Point mutations in a minibinder against a DUF2199 domain-containing protein

The target is a DUF2199 domain-containing protein from Actinomycetes.

Target sequence: MGNGSHKESGLSKSTWSDADFEEMGWHDATIHGLSVQPTDDLLPRLLFDLDYIVRWVHPVPPATHFSFWVSPVTLVFEDVFDLEGDLDFKGFAVDLEVDRVHRLVPDDARPNFAPCPLWHIEGHAFDLKFRASGFRQYFRQAPSLVSRQALPYAERGGCGFTELGFS

Starting binder sequence: SNSRKGADGTPEEQKEMVDHIREKLKHHLADVKAAIAAGDTATLAYLYEKFKYFLYMLDDNPDIQALLTAEVKALIDELKELLFG

All structures and binding outcomes described here are computed predictions, and none has been measured by experiment.

1. The mutation Tyr53 to Met, in the binder's second helix, leaves predicted binding about the same. The tyrosine lies against Asp79, Ala114, Cys116 and Ser133 of the target, and methionine reaches all of these except Ala114. Nearby, binder Lys52 loses its backbone hydrogen bond to target Ala114, while binder Tyr56 gains one to the backbone of target Cys116. The aromatic ring at position 53 thus appears dispensable. The starting design remains the parent sequence, against which the next mutant is compared.

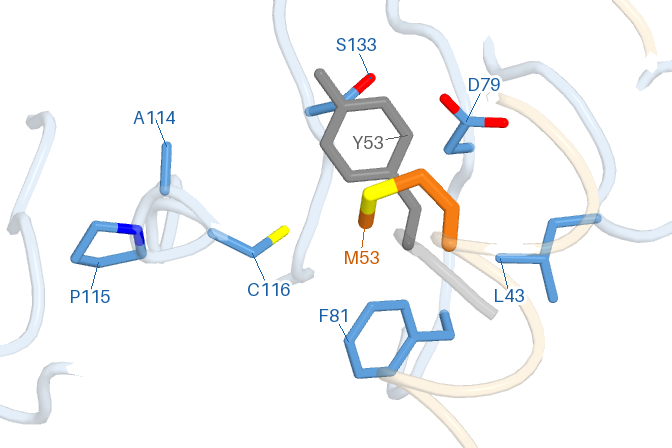
Tyr53 to Met, with the old side chain in gray, the new one in orange and target residues, including Asp79, Ala114, Cys116 and Ser133, in blue. Only one of the repeated predictions is pictured each time, with dashes for its possible hydrogen bonds; the discussion ignores those that don't recur across predictions.

2. Changing Leu55 to Phe, also in the second helix, makes the design far less likely to bind, by the model. Leucine rests against Phe113 in a target loop. The mutant cannot be placed on the target with any confidence, so its contacts are unknown. One possibility is that the larger, rigid ring does not fit the space beside Phe113. Leucine is kept.

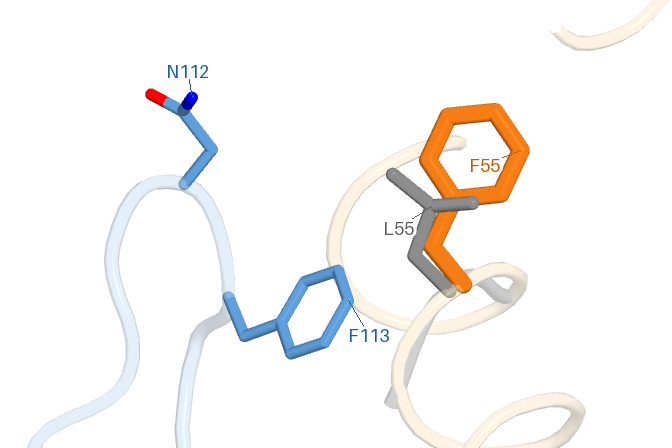
Leu55 to Phe, shown with target Asn112 and Phe113.

3. Lys52 to Arg, a conservative exchange in the second helix, comes out level in the prediction. Lysine touches target Asn112, Phe113 and Ala114, and its backbone forms a hydrogen bond with that of Ala114. Arginine preserves this bond, gives up Asn112 and adds a hydrogen bond to the Phe113 backbone. Either long, basic side chain seems able to lie along this loop, and the parent sequence is unchanged.

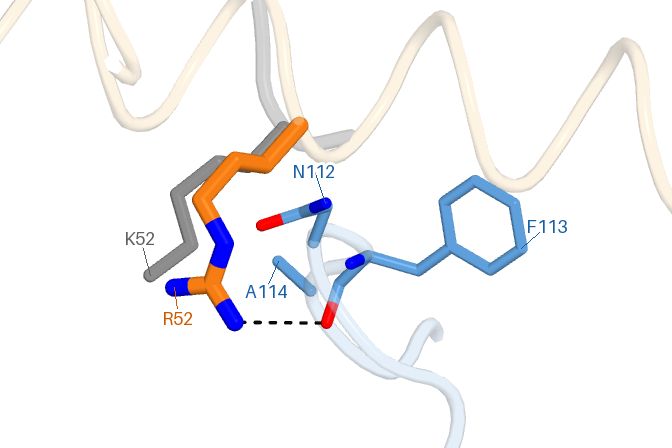
Lys52 to Arg, beside target Asn112, Phe113 and Ala114.

4. The mutation Tyr53 to Ile is predicted to stabilize the complex. Isoleucine retains the tyrosine's packing against target Asp79 and Cys116 but not against Ala114 or Ser133, and binder Met57 loses touch with target Leu43. These losses do not explain the gain. Since methionine brings no benefit here, the compact, branched shape of isoleucine may matter more than hydrophobicity alone. This mutant becomes the parent sequence.

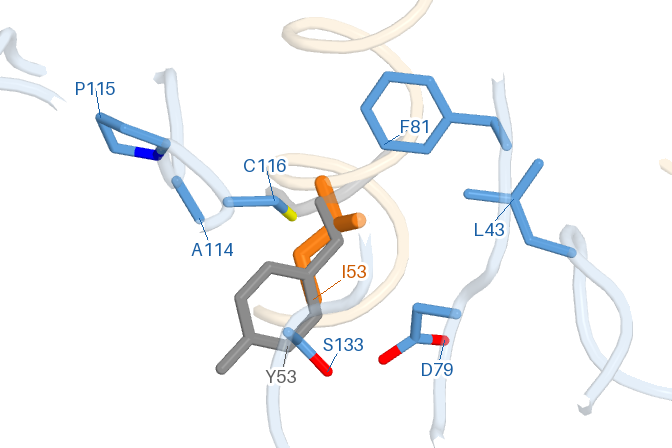
Tyr53 to Ile, among target residues including Asp79, Ala114, Cys116 and Ser133.

5. In the binder's fourth helix, Phe84 to Thr is predicted to diminish binding. The phenylalanine ring reaches target Asn112, whereas threonine makes no lasting contact with the target. New packing between binder Tyr56 and target Arg110 evidently does not compensate. A large side chain is probably needed to reach the target loop from this helix, and Phe84 stays.

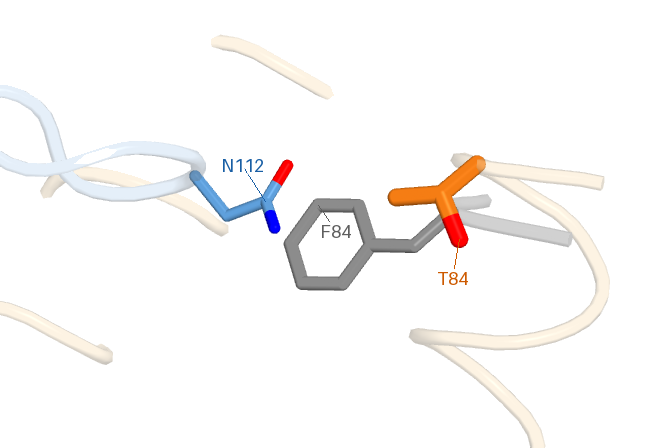
Phe84 to Thr, shown with target Asn112.

6. With Tyr56 to Trp, in the second helix, the mutant comes out behind in the prediction. Tyrosine sits among target Phe81, Phe113, Ala114, Pro115, Cys116 and Arg131. Tryptophan trades Cys116 and Arg131 for Pro106 and Arg110, and the backbone hydrogen bond between binder Lys52 and target Ala114 disappears. Although binder Asp59 and Asp60 gain contacts with target Arg110, the bulkier ring may disturb the seating of the helix against the loop. The mutation is not retained.

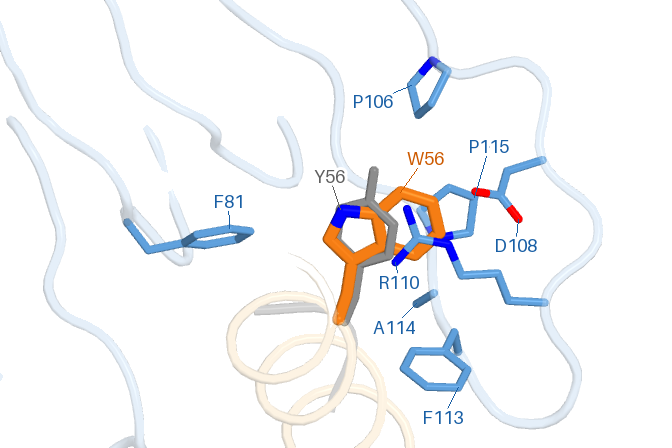
Tyr56 to Trp, with target residues including Phe81, Pro106, Arg110 and Pro115.

7. At the same position, Tyr56 to Asp is predicted to destabilize the complex severely. Aspartate still touches target Phe81 and Pro115, and it forms a salt bridge with Arg131 and a hydrogen bond to the Cys116 backbone. However, the ring's packing against target Phe113 and Ala114 is gone, and binder Lys52 detaches from target Asn112 and Ala114. The polar bonds probably cannot repay the loss of aromatic surface and the cost of placing a charge among nonpolar groups. Tyrosine stays.

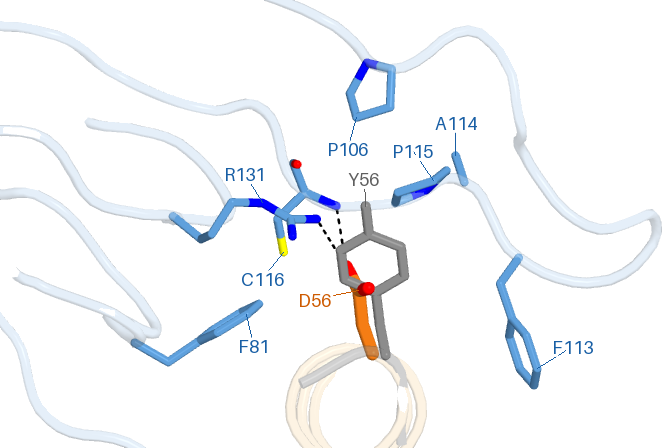
Tyr56 to Asp, with target residues including Phe81, Pro115, Cys116 and Arg131.

8. Asn61 to Arg, in the loop after the binder's second helix, gives a mutant that is less likely to bind, by the model. The asparagine's hydrogen bond to target Asp82 becomes a salt bridge. Meanwhile binder Asp60 no longer sits close to Asp82 and loses its salt bridge with target Arg131, which now forms a hydrogen bond with binder Tyr56. These mixed changes do not clearly explain the result, though a short side chain may suit the spacing better. Asn61 is kept.

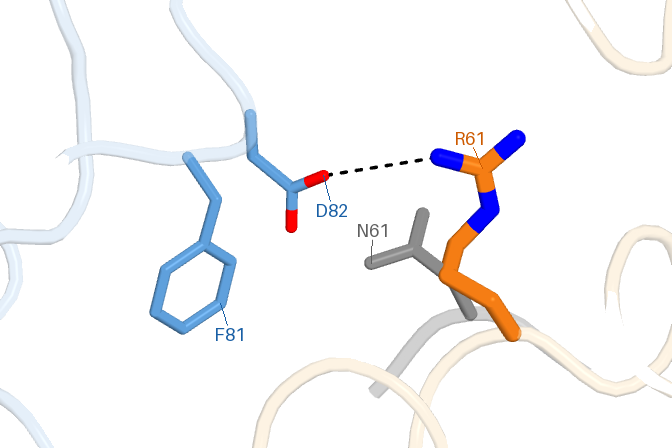
Asn61 to Arg, beside target Phe81 and Asp82.

9. At the end of the second helix, Asp60 to Gln is predicted to boost binding. Aspartate forms a salt bridge with target Arg131 but also lies near the negative charge of target Asp82. Neutral glutamine has neither interaction and leans on target Phe81 instead, while binder Tyr56 loses contact with target Phe113. Relief of the repulsion, together with the new packing, plausibly outweighs the lost salt bridge. Gln60 joins Ile53 in the parent sequence.

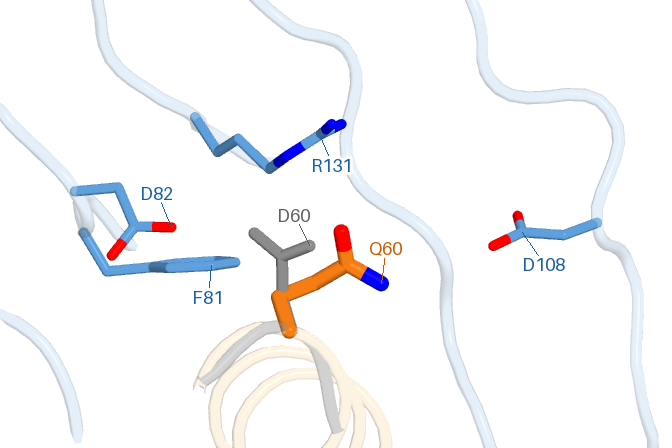
Asp60 to Gln, shown with target Phe81, Asp82, Asp108 and Arg131.

10. Changing Gln60 to Arg makes no appreciable difference to predicted binding. In place of the glutamine's contact with target Phe81, arginine pairs with Asp82 and lies against the like-charged Arg131, so attraction and repulsion may roughly cancel. Because arginine matches glutamine and aspartate does not, a negative charge seems to be the particular liability here. The parent sequence keeps Gln60.

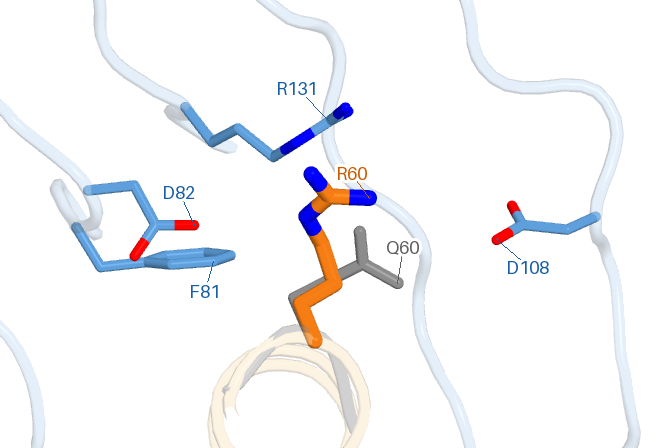
Gln60 to Arg, shown with target Phe81, Asp82, Asp108 and Arg131.

11. The mutation Tyr56 to Glu is predicted to diminish binding. In the current parent sequence, tyrosine contacts target Phe81, Ala114, Pro115 and Cys116, and both touches and hydrogen bonds to Arg131. Glutamate keeps only the Ala114 contact and adds a salt bridge with target Arg110. As with aspartate, an ion pair appears to be a poor substitute for a ring of suitable size, and the mutant is set aside.

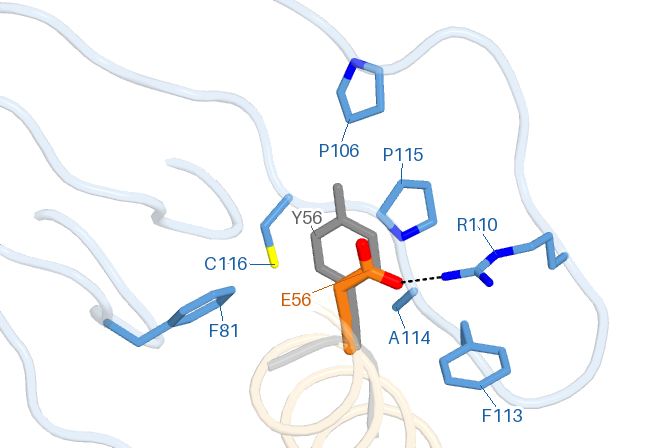
Tyr56 to Glu, with target residues including Phe81, Arg110, Ala114 and Pro115.

12. In the binder's first helix, Lys24 to Thr comes out behind in the prediction. Lysine extends to the backbone of target Thr39 and Asp41 and donates hydrogen bonds to both. Threonine merely rests against target Leu42. It is probably too short to make those bonds and too small to replace them with much packing. Lys24 remains.

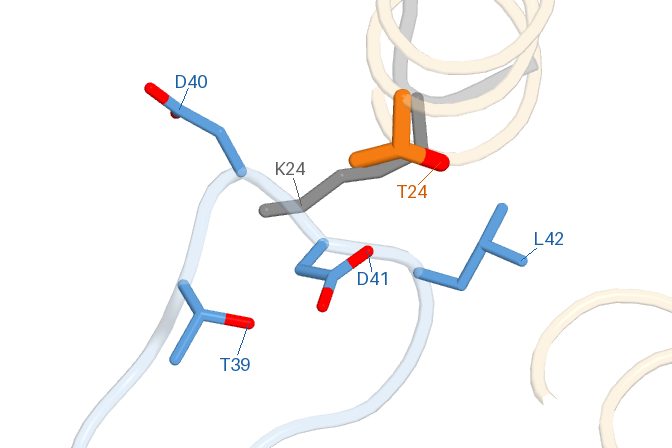
Lys24 to Thr, beside target Thr39, Asp40, Asp41 and Leu42.

13. Met57 to Thr, in the second helix, is predicted to destabilize the complex. Methionine lies against target Phe81, and threonine touches both Phe81 and Leu43, so the contacts alone do not account for the decline. A small, polar side chain may match this hydrophobic patch less well, and threonine is also generally less favorable in a helix. The mutation is not carried forward.

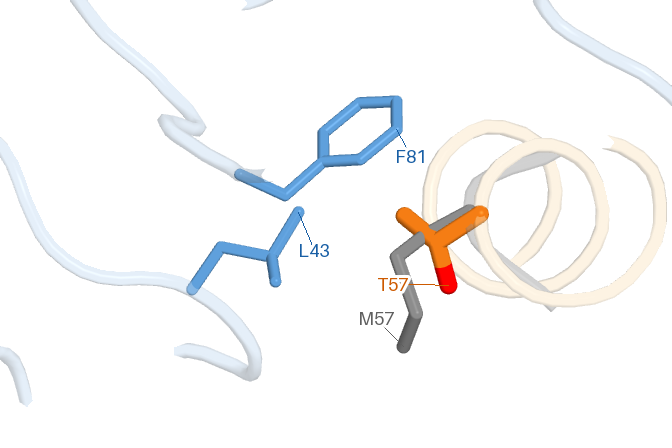
Met57 to Thr, shown with target Leu43 and Phe81.

14. With Lys24 to Tyr, the design is about as likely to bind as the parent sequence, by the model. The hydrogen bonds to the backbone of target Thr39 and Asp41 give way to packing against Asp41 and Leu42. Binder His20 and Ile21 now meet target Leu42, while binder His28 leaves it and binder Tyr46 loses its packing against target Asp41. Unlike threonine, the large ring may offer enough surface to offset the lost bonds. Lysine is retained.

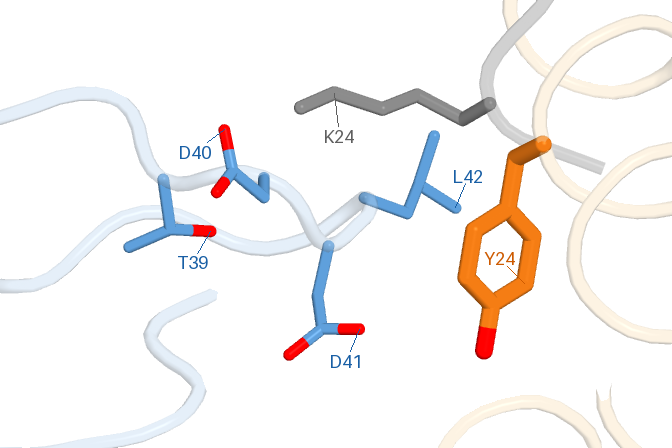
Lys24 to Tyr, beside target Thr39, Asp40, Asp41 and Leu42.

15. The Met57 to Arg mutant comes out behind in the prediction. Like threonine, arginine keeps the methionine's contact with target Phe81 and adds Leu43. Arginine is long and well suited to helices, so the simplest inference covering both mutants is that this patch prefers a nonpolar partner. Met57 stays in the parent sequence.

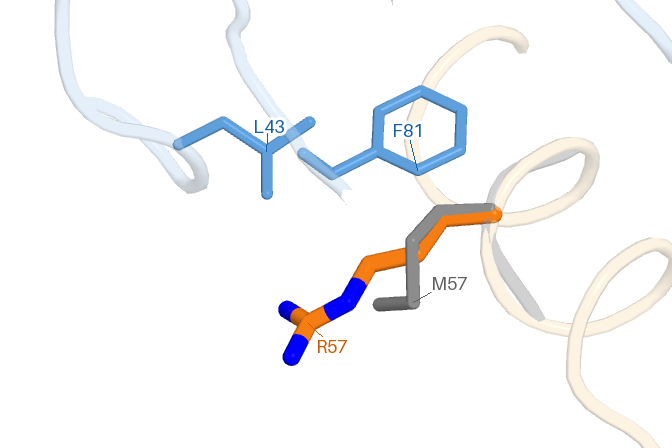
Met57 to Arg, shown with target Leu43 and Phe81.

16. In the first helix, Asp31 to Arg is predicted to boost binding. Aspartate has no persistent contact with the target, whereas arginine forms a hydrogen bond to the backbone of target Asp40 and a salt bridge with Asp41. Greater reach and a reversed charge probably both help it engage this acidic loop. The mutation is carried forward.

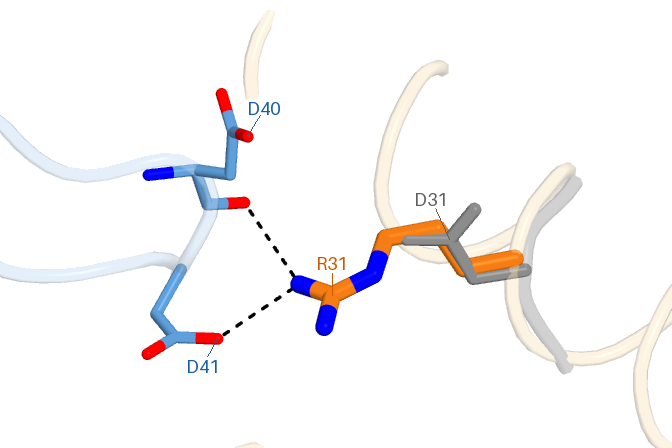
Asp31 to Arg, shown with target Asp40 and Asp41.

The best design of the series combines Tyr53 to Ile, Asp60 to Gln and Asp31 to Arg. By the model, it is far more likely to bind than the starting design, and its interface is predicted with confidence.

Final binder sequence: SNSRKGADGTPEEQKEMVDHIREKLKHHLARVKAAIAAGDTATLAYLYEKFKIFLYMLDQNPDIQALLTAEVKALIDELKELLFG

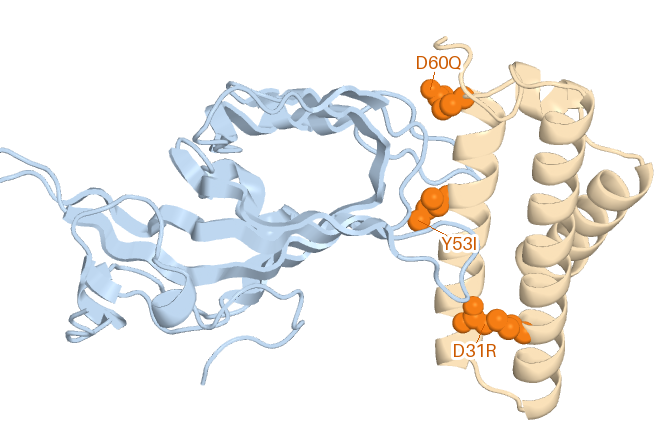
The whole final complex, with the target in pale blue, the binder in pale orange and the side chains that differ from the start as orange spheres.

The predictions favor a binder whose second helix presents closely fitted aromatic and nonpolar side chains. These are tyrosine at position 56 against target Phe81 and Ala114 through Cys116, isoleucine at 53 against target Asp79 and Cys116, leucine at 55 against target Phe113, and methionine at 57 against target Phe81. Lysine or arginine at 52 holds the backbone of target Ala114, and phenylalanine at 84 reaches target Asn112.

Around this center, the predictions favor long side chains facing the target loop from Thr39 to Leu42, with arginine at binder position 31 and lysine or tyrosine at 24. Binder His27, His28, Tyr46, Lys50 and Phe54 also contact this loop, and binder Asp59 pairs with target Arg110, but none of these is varied here. Near target Asp82, the preferred residues are glutamine or arginine at 60 and asparagine at 61.

The predictions disfavor added bulk at 55 or 56, an acid at 31, 56 or 60, a polar or charged residue at 57, a short side chain such as threonine at 24 or 84, and arginine at 61. A new salt bridge accompanies a predicted gain only at position 31, where it displaces no existing contact.